How does a helical minibinder hold a surface where aromatic rings sit among histidines and charged side chains? That was the problem posed by this site on an NlpC/P60 family protein from Nonomuraea pusilla. Rings offer broad faces to cover, but polar groups that are stripped of water need new partners. Every structure and binding outcome here was predicted by computer, and none was measured in a laboratory.

The target sequence was: MSKRGIPYVWGGTTDRGYDCSGLTLKAYAAAGIELPRTAEEQYNAFTRKIAWDDLKPGDLVFFHGLGHVGMISRPGYMVHAPHTGDVVKEEQLSAWRKDSFVGAVRPDRKGVERWAQIQKQRRAPAPAMPTATL

The 93-residue binder began as: QSFVEQLLRILKSPNFLKDLEKEAERTKDPDFKFVLENFKRIEENPKLHKSDFAQILEFLHDKAEKAGPKDKKLYLEVIKEVKKKSKAFEKSQ

Predicted structure:
Amino acid sequence: MSKRGIPYVWGGTTDRGYDCSGLTLKAYAAAGIELPRTAEEQYNAFTRKIAWDDLKPGDLVFFHGLGHVGMISRPGYMVHAPHTGDVVKEEQLSAWRKDSFVGAVRPDRKGVERWAQIQKQRRAPAPAMPTATL
Amino acid sequence: QSFVEQLLRILKSPNFLKDLEKEAERTKDPDFKFVLENFKRIEENPKLHKSDFAQILEFLHDKAEKAGPKDKKLYLEVIKEVKKKSKAFEKSQ
């Protein structure tokens, strides 16, 4: 929880300020796992989804149609950067968090490596031999 | 009228963004400015709209938690209106 009190800054990924996915990105970088930049990408990078009742410390939790992400800090709590005008804080997971919950993931190195490989393939030039699309 | 009463009326209007811009300028209220800036960012960069909507919802929830019972009910209605706009925006993309 060394990041508590750091301001929310749109697009932030440093100790001068974090947005929601910038905070999770920085936290996992300290563990040697480089997450994708956005909340939606962080959710989509990992195929295994974690149920609300199975949340464990380190799990990424997503809210509001994948627009917001936090990280479980201890049972029943998350750390997150909420919005402009607020700071990084730990928050108890209340009924309204359960109501806005979209899903959760448990990042690992293999998942990040698969995501990186998928992104290279999506940016690759079209095949030289257009059999199905031409 | 309170911030939340005015915000609810504005969000239900057919030209809500224009009305929001007028109210933010008239009042100089940083809360109206915050909401306006997030909606403007949605127009400017639609690919990040989920993040801007989420910021508005987080802000409104914080307001609702600090509000007295009457205003808390109004904040919950505002939150519903913002969620409706988020859904409509996503469908238009």
């Amino acid at each position: 929880m060394s990041k508590r009190g750091i301001p929310y800054v749109w697009g932030g990924t440093t100790d001068r300020g974090y947005d929601c996915s910038g905070l999770t990105l920085k936290a996992y970088a300290a563990a040697g796992i480089e997450l994708p930049r956005t909340a939606e990408e962080q959710y989509n990078a990992f195929t295994r989804k974690i149920a609300w009742d199975d949340l464990k410390p380190g799990d990424l939790v997503f809210f509001h149609g994948l627009g917001h992400v936090g990280m479980i800090s201890r049972p029943g709590y998350m750390v997150h950067a909420p919005h402009t005008g607020d700071v990084v804080k730990e928050e108890q997971l209340s009924a309204w968090r359960k109501d806005s919950f979209v899903g959760a993931v448990r990042p690992d190195r293999k998942g990040v490596e698969r995501w990186a490989q998928i992104q290279k393939q999506r940016r690759a030039p079209a095949p030289a031999m257009p059999t199905a699309t031409l | 009228q309170s911030f939340v009463e005015q915000l609810l009326r504005i969000l239900k209007s057919p030209n809500f963004l224009k009305d929001l811009e007028k109210e933010a300028e008239r009042t100089k209220d940083p809360d109206f400015k915050f909401v306006l800036e997030n909606f403007k960012r949605i127009e400017e960069n639609p690919k990040l709209h989920k993040s801007d909507f989420a910021q508005i919802l987080e802000f409104l929830h914080d307001k609702a938690e600090k509000a007295g019972p009457k205003d808390k009910k109004l904040y919950l209605e505002v939150i519903k209106e913002v969620k409706k706009k988020s859904k409509a925006f996503e469908k238009s993309q």

The binder's fourth helix supplied most of the interface, running from the target's E40 and W10, past its H64, H68 and H83, to its W96. Each mutant was made from the best design so far, the incumbent, and compared with it.

## Mutant 1: A54L

The binder's A54, on the fourth helix, sat against the target's H64, G67 and H68. With A54L, predicted binding was far weaker. The model could not place the binder reliably, which suggested that leucine was too large for the space.

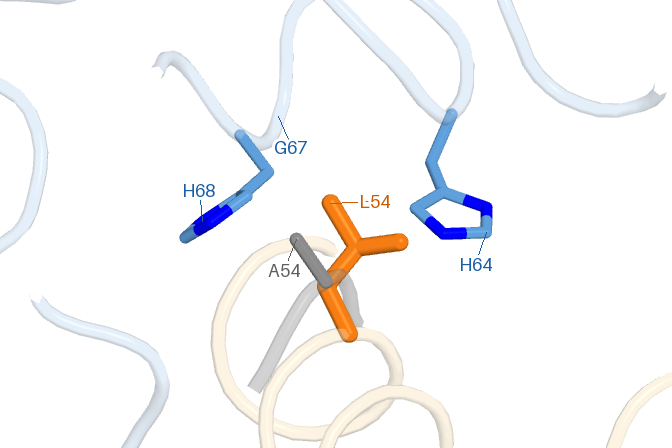
A54L, with the old side chain gray, the new one orange, and target residues H64, G67 and H68 blue. Throughout, dashed lines are the polar contacts of just the one model drawn; a bond that most other predictions lack is treated as absent in the text.

## Mutant 2: F59L

F59L removed a ring on the same helix that rested against the target's H83. By the model, this mutant was about as likely to bind, and F59 stayed. Leucine only grazed H83, and the binder's A54 lost touch with the target's H68, so neither contact seemed decisive.

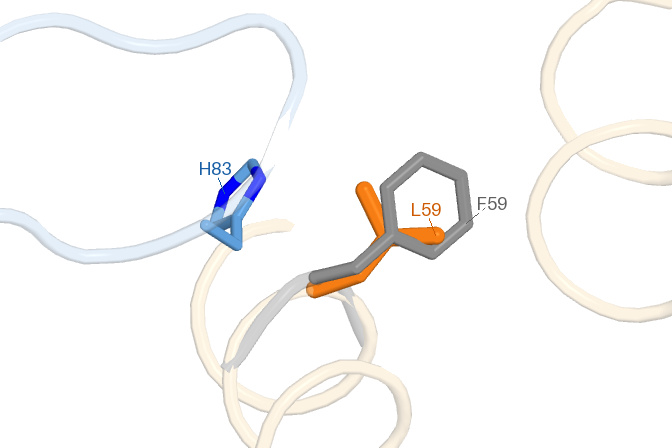
F59L beside the target's H83.

## Mutant 3: Q55E

The binder's Q55 lay against the target's Y8, W10 and H83 and hydrogen-bonded to both the backbone and side chain of its T84. Q55E was predicted to bind more tightly and became the incumbent. Glutamate kept these contacts except the one with W10. Being similar in shape but charged, it may have accepted the hydrogen bonds from T84 more strongly.

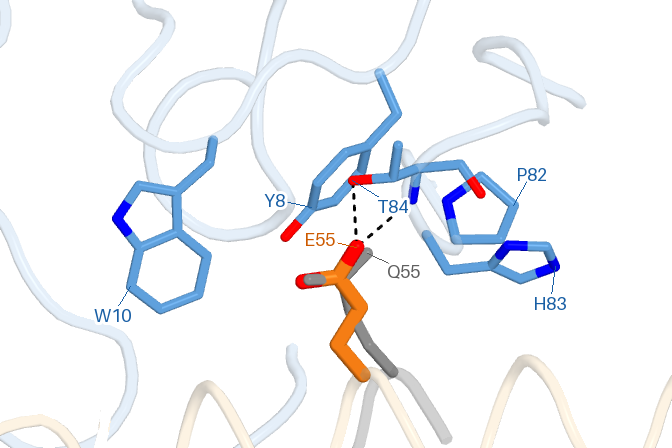
Q55E among the target's Y8, W10, H83 and T84.

## Mutant 4: R41Q and A54K

R41Q changed a third-helix arginine that leaned on the target's W10, while A54K replaced the alanine facing its H64, G67 and H68. The pair was far less likely to bind, by the model, and no dependable arrangement emerged. Crowding by lysine was plausible, given A54L, but the two substitutions were not separated.

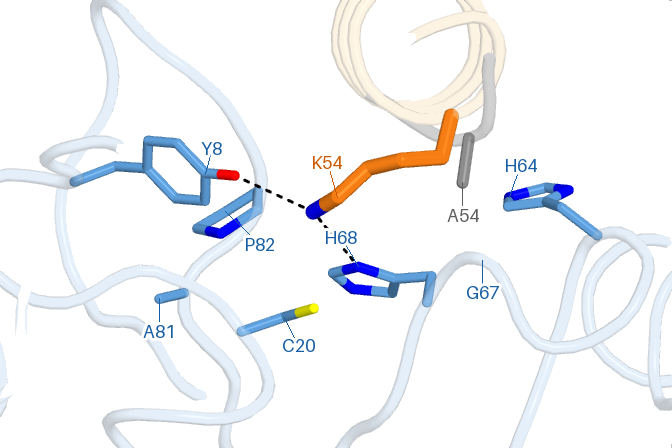
A54K with nearby target residues, including H64, G67 and H68.

## Mutant 5: E58R

The binder's E58 touched the target's H64, H68 and H83, with a hydrogen bond to H64 and a salt bridge to R97. E58R was predicted to bind far more weakly. No trustworthy complex was found, but reversing the charge presumably turned attraction to R97 into repulsion.

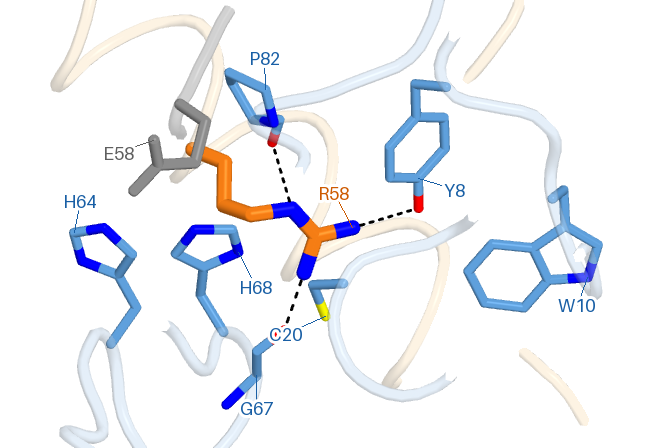
E58R with target residues including Y8, W10, H64 and H68.

## Mutant 6: L48Y and L57F

Two binder leucines became aromatic: L48, in a loop that brushed the target's W10 and T38, and L57, which lay against its H64. Predicted binding weakened greatly. F57 still met H64, but Y48 found no lasting partner. The binder's R41 and D52 also came away from W10, and its K50 no longer lay against the target's E40. Added bulk at either position may have unseated that end of the interface.

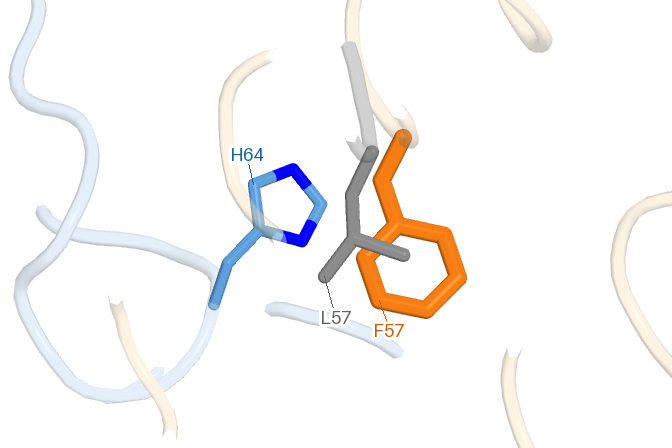
L57F beside the target's H64.

## Mutant 7: H61I

Farther along the fourth helix, H61 rested on the target's W96. H61I left the binder less likely to bind, by the model. Isoleucine still reached W96, but the binder's D62 lost its hydrogen bond to the target's H83, and the binder's E65 approached the like-charged target E91. A branched side chain perhaps suited the tryptophan less well than a flat ring.

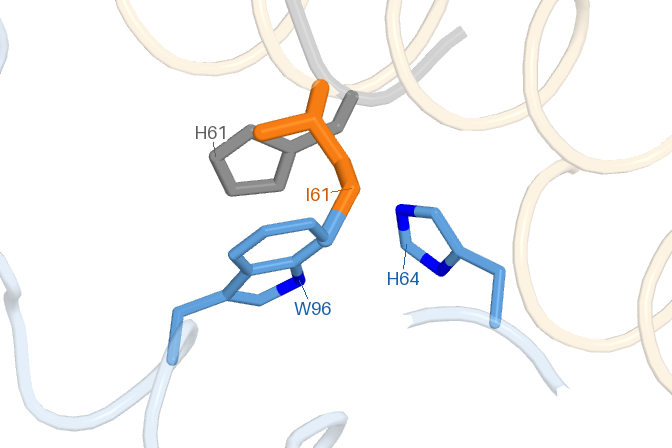
H61I with the target's H64 and W96.

## Mutant 8: L48N

L48N put a small amide at the binder loop position that skimmed the target's W10 and T38. Predicted binding was essentially unchanged, and the incumbent stood. Asparagine settled against W10, so this position apparently did not require a hydrophobic side chain.

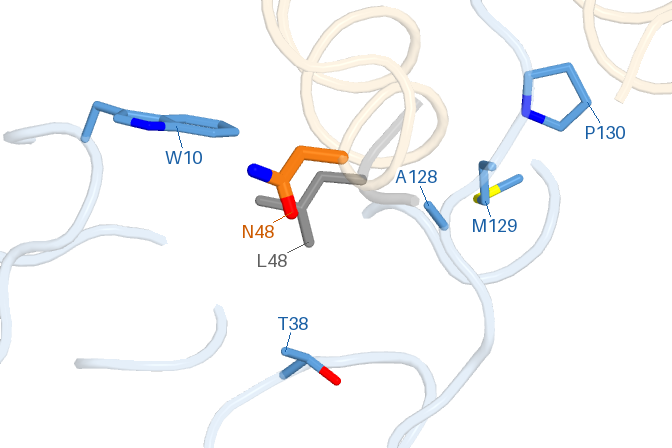
L48N near the target's W10, T38 and M129.

## Mutant 9: E58Y

E58Y replaced the binder glutamate that bonded to the target's H64 and R97. By the model, binding became far less likely, and the binder's placement was uncertain. Since a neutral ring fared as poorly as arginine, the position probably depended on glutamate's negative charge, its smaller size, or both.

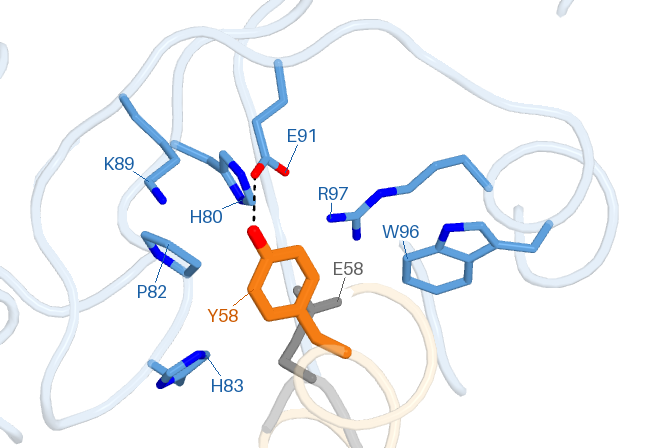
E58Y with target residues including H83, W96 and R97.

## Mutant 10: K50Y

Near the start of the fourth helix, K50 formed a salt bridge with the target's E40. The K50Y mutant was predicted to bind far more weakly. Tyrosine lay against the target's G65 instead, and the binder shifted, losing contacts from its S51, A54 and D62 to the target's W10, H68 and H83, respectively. The lost charge pair and the added ring may together have displaced the helix.

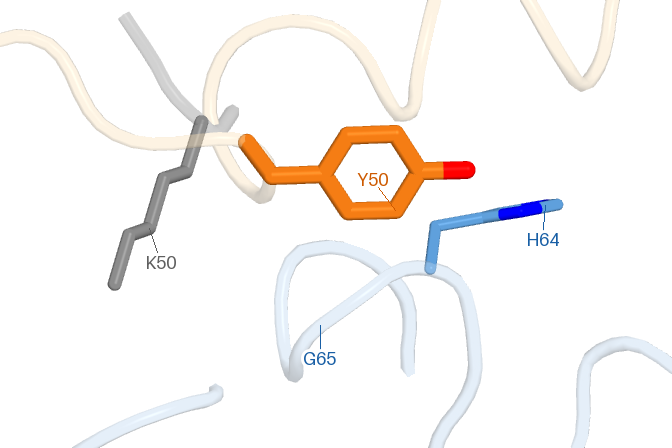
K50Y near the target's H64 and G65, with the old binder overlaid on the new pose.

## Mutant 11: N45W

The binder's N45 sat in a loop with no persistent target contact. N45W was far less likely to bind, by the model. Tryptophan found no steady partner either. The binder's K50 parted from the target's E40 and its S51 from W10, although its D62 gained a salt bridge to the target's K89. The harm seemed indirect, and contacts at position 45 did not explain it.

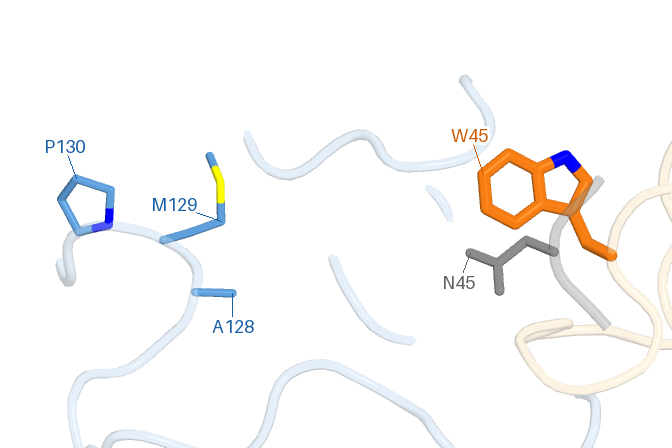
N45W with the target's A128, M129 and P130.

## Mutant 12: S51Q

S51Q lengthened a fourth-helix residue that touched the target's W10. The mutant was predicted to bind far more tightly and became the incumbent, carrying Q55E with it. Glutamine kept the W10 contact and added hydrogen bonds to the target's Y8 and D19, while the binder's D52 left W10. An amide can both donate and accept hydrogen bonds, and this one probably reached polar partners too distant for serine.

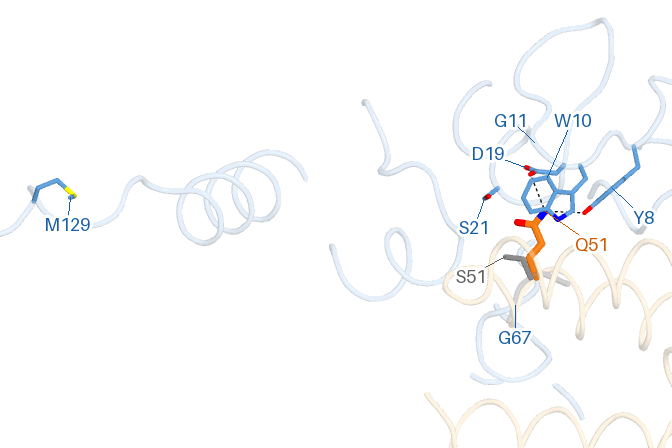
S51Q among target residues including Y8, W10 and D19.

## Mutant 13: K50R and L57A

K50R altered the binder's partner for the target's E40, and L57A trimmed the leucine beside the target's H64. Together they weakened predicted binding. Arginine kept the salt bridge, touched the target's L66 and hydrogen-bonded to its G65 backbone, while alanine still met H64. The contacts did not explain the decline. Alanine may have covered too little surface, but neither substitution was tried alone.

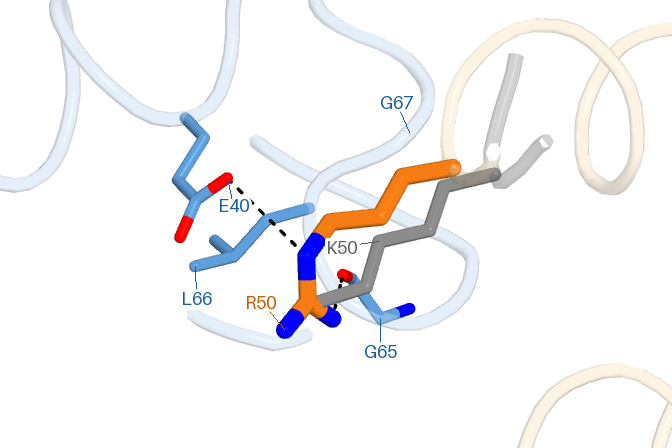
K50R with the target's E40, G65, L66 and G67.

## Mutant 14: A54L

A54L was tried again, now alongside Q55E and S51Q, with the alanine still facing the target's H64, G67 and H68. The model made it far less likely to bind and again gave no reliable placement. Better hydrogen bonding nearby apparently could not offset the crowding.

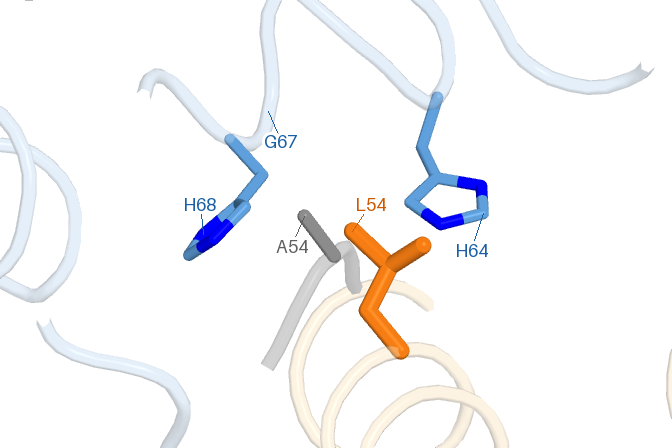
A54L against the target's H64, G67 and H68.

## Mutant 15: K50G

K50G removed the binder side chain that paired with the target's E40. This mutant was predicted to bind more weakly. Glycine made only glancing contact with the target's G67. Losing the E40 interaction was the likely cost, and the absence of a bulky ring may explain why the drop was smaller than with tyrosine.

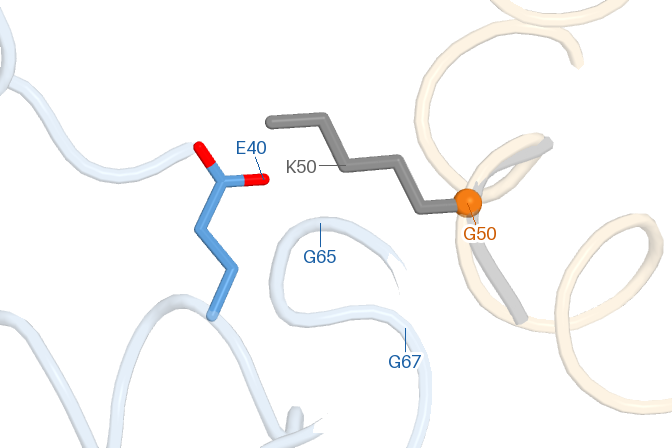
K50G near the target's E40, G65 and G67.

## Mutant 16: H61F

H61F exchanged one ring for another where the binder met the target's W96. Binding was about equally likely, by the model, so H61 remained. Phenylalanine touched the target's H64 and W96, the binder's F34 reached the target's H83, and the binder's E65 hydrogen-bonded to W96. The bond from binder D62 to H83 vanished, as it had with isoleucine, so ring shape seemed the better explanation for the difference between them.

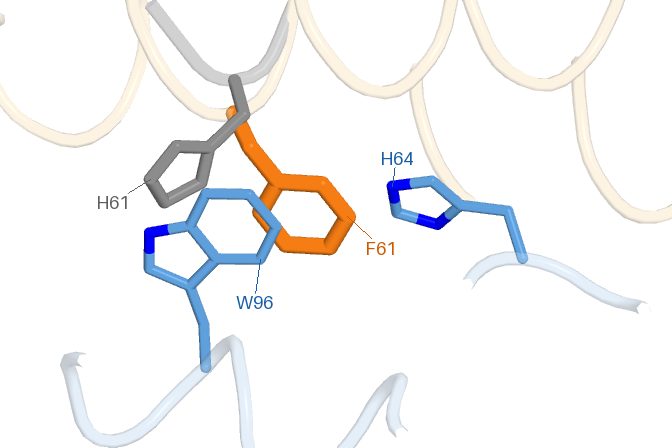
H61F with the target's H64 and W96.

## Mutant 17: R41K

R41K kept the positive charge of the third-helix residue lying on the target's W10. Predicted binding was weaker. Lysine still touched W10, but the binder's Q51 no longer did, even as its F34 gained contact with the target's H83 and its E55 bonded to the target's Y8. Arginine's flat guanidinium group may have supported the packing around W10 better.

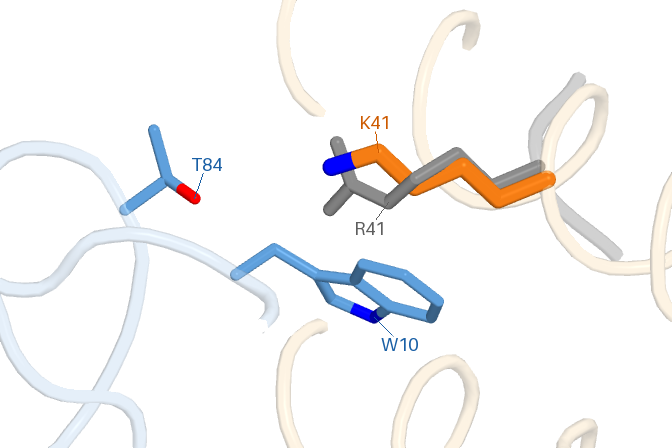
R41K with the target's W10 and T84.

## Mutant 18: A54G and D62E

A54G removed the binder methyl group facing the target's H64, G67 and H68. D62E lengthened an acid that hydrogen-bonded to the target's H83 near its like-charged D86. The pair was predicted to bind more tightly and became the incumbent.

Glycine only skimmed H64 and G67, while glutamate kept the H83 bond, stayed near D86 and added a salt bridge to the target's K89. The binder's F34 and E65 gained contact with the target's H83 and W96, respectively, and its E58 left H83. The acid's longer reach or the extra room at position 54 could have helped, but neither was isolated.

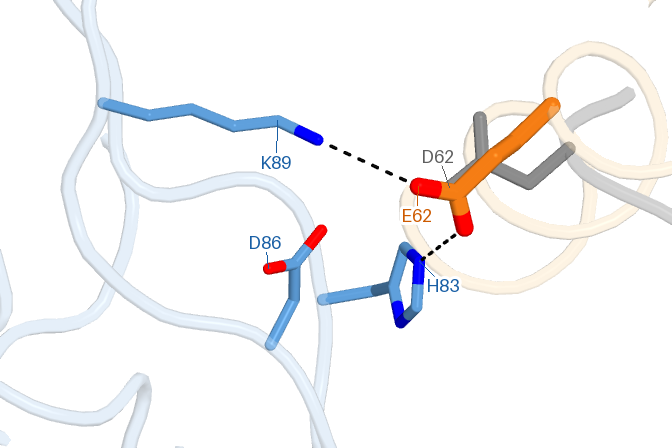
D62E with the target's H83, D86 and K89.

## Mutant 19: L57Q

L57Q made the binder residue beside the target's H64 polar. Predicted binding held level, and leucine was retained. Glutamine kept the H64 contact, while the binder's L48 met the target's M129 and its E55 bonded to the target's Y8. A medium-sized side chain seemed sufficient here, whether polar or not.

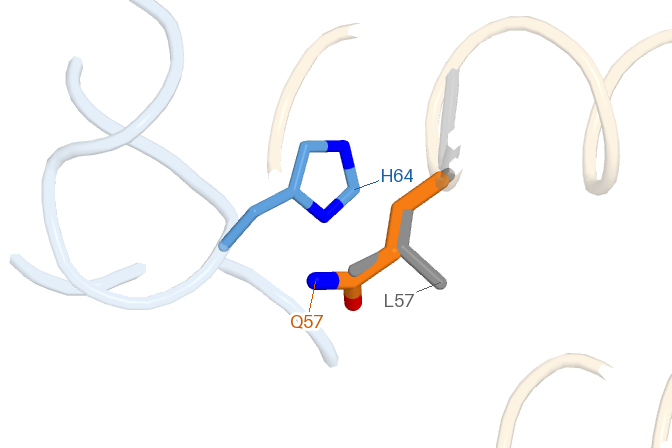
L57Q beside the target's H64.

## What the predictions favored

The best design was mutant 18, which carried S51Q, A54G, Q55E and D62E. It was predicted to bind far more tightly than the starting design, with a confidently modelled interface.

Its sequence was: QSFVEQLLRILKSPNFLKDLEKEAERTKDPDFKFVLENFKRIEENPKLHKQDFGEILEFLHEKAEKAGPKDKKLYLEVIKEVKKKSKAFEKSQ

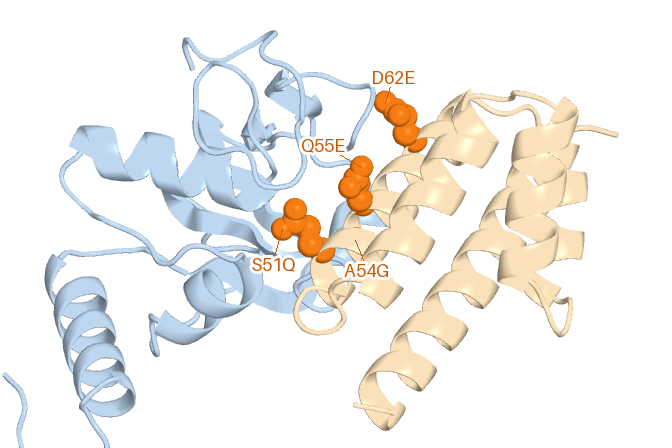
The final complex, with the target pale blue, the binder pale orange, and side chains that differ from the start as orange spheres.

The predictions favored a binder helix whose polar side chains reached specific partners on the target. Glutamine at 51 bonded to the target's Y8 and D19 while covering W10. Glutamates at 55 and 58 engaged its T84 and its H64 and R97, respectively. Another at 62 linked the target's H83 and K89, though its benefit was seen only together with glycine at 54.

Around that core, the model preferred a very small binder residue at 54, arginine at 41 against the target's W10, lysine at 50 beside its E40, and a flat ring at 61 against its W96. The binder tolerated asparagine at 48, glutamine at 57 and leucine at 59. The predictions argued against bulk at 54, replacing the acid at 58 or removing the positive charge at 50, and they counselled caution with large aromatics in the loop before the fourth helix.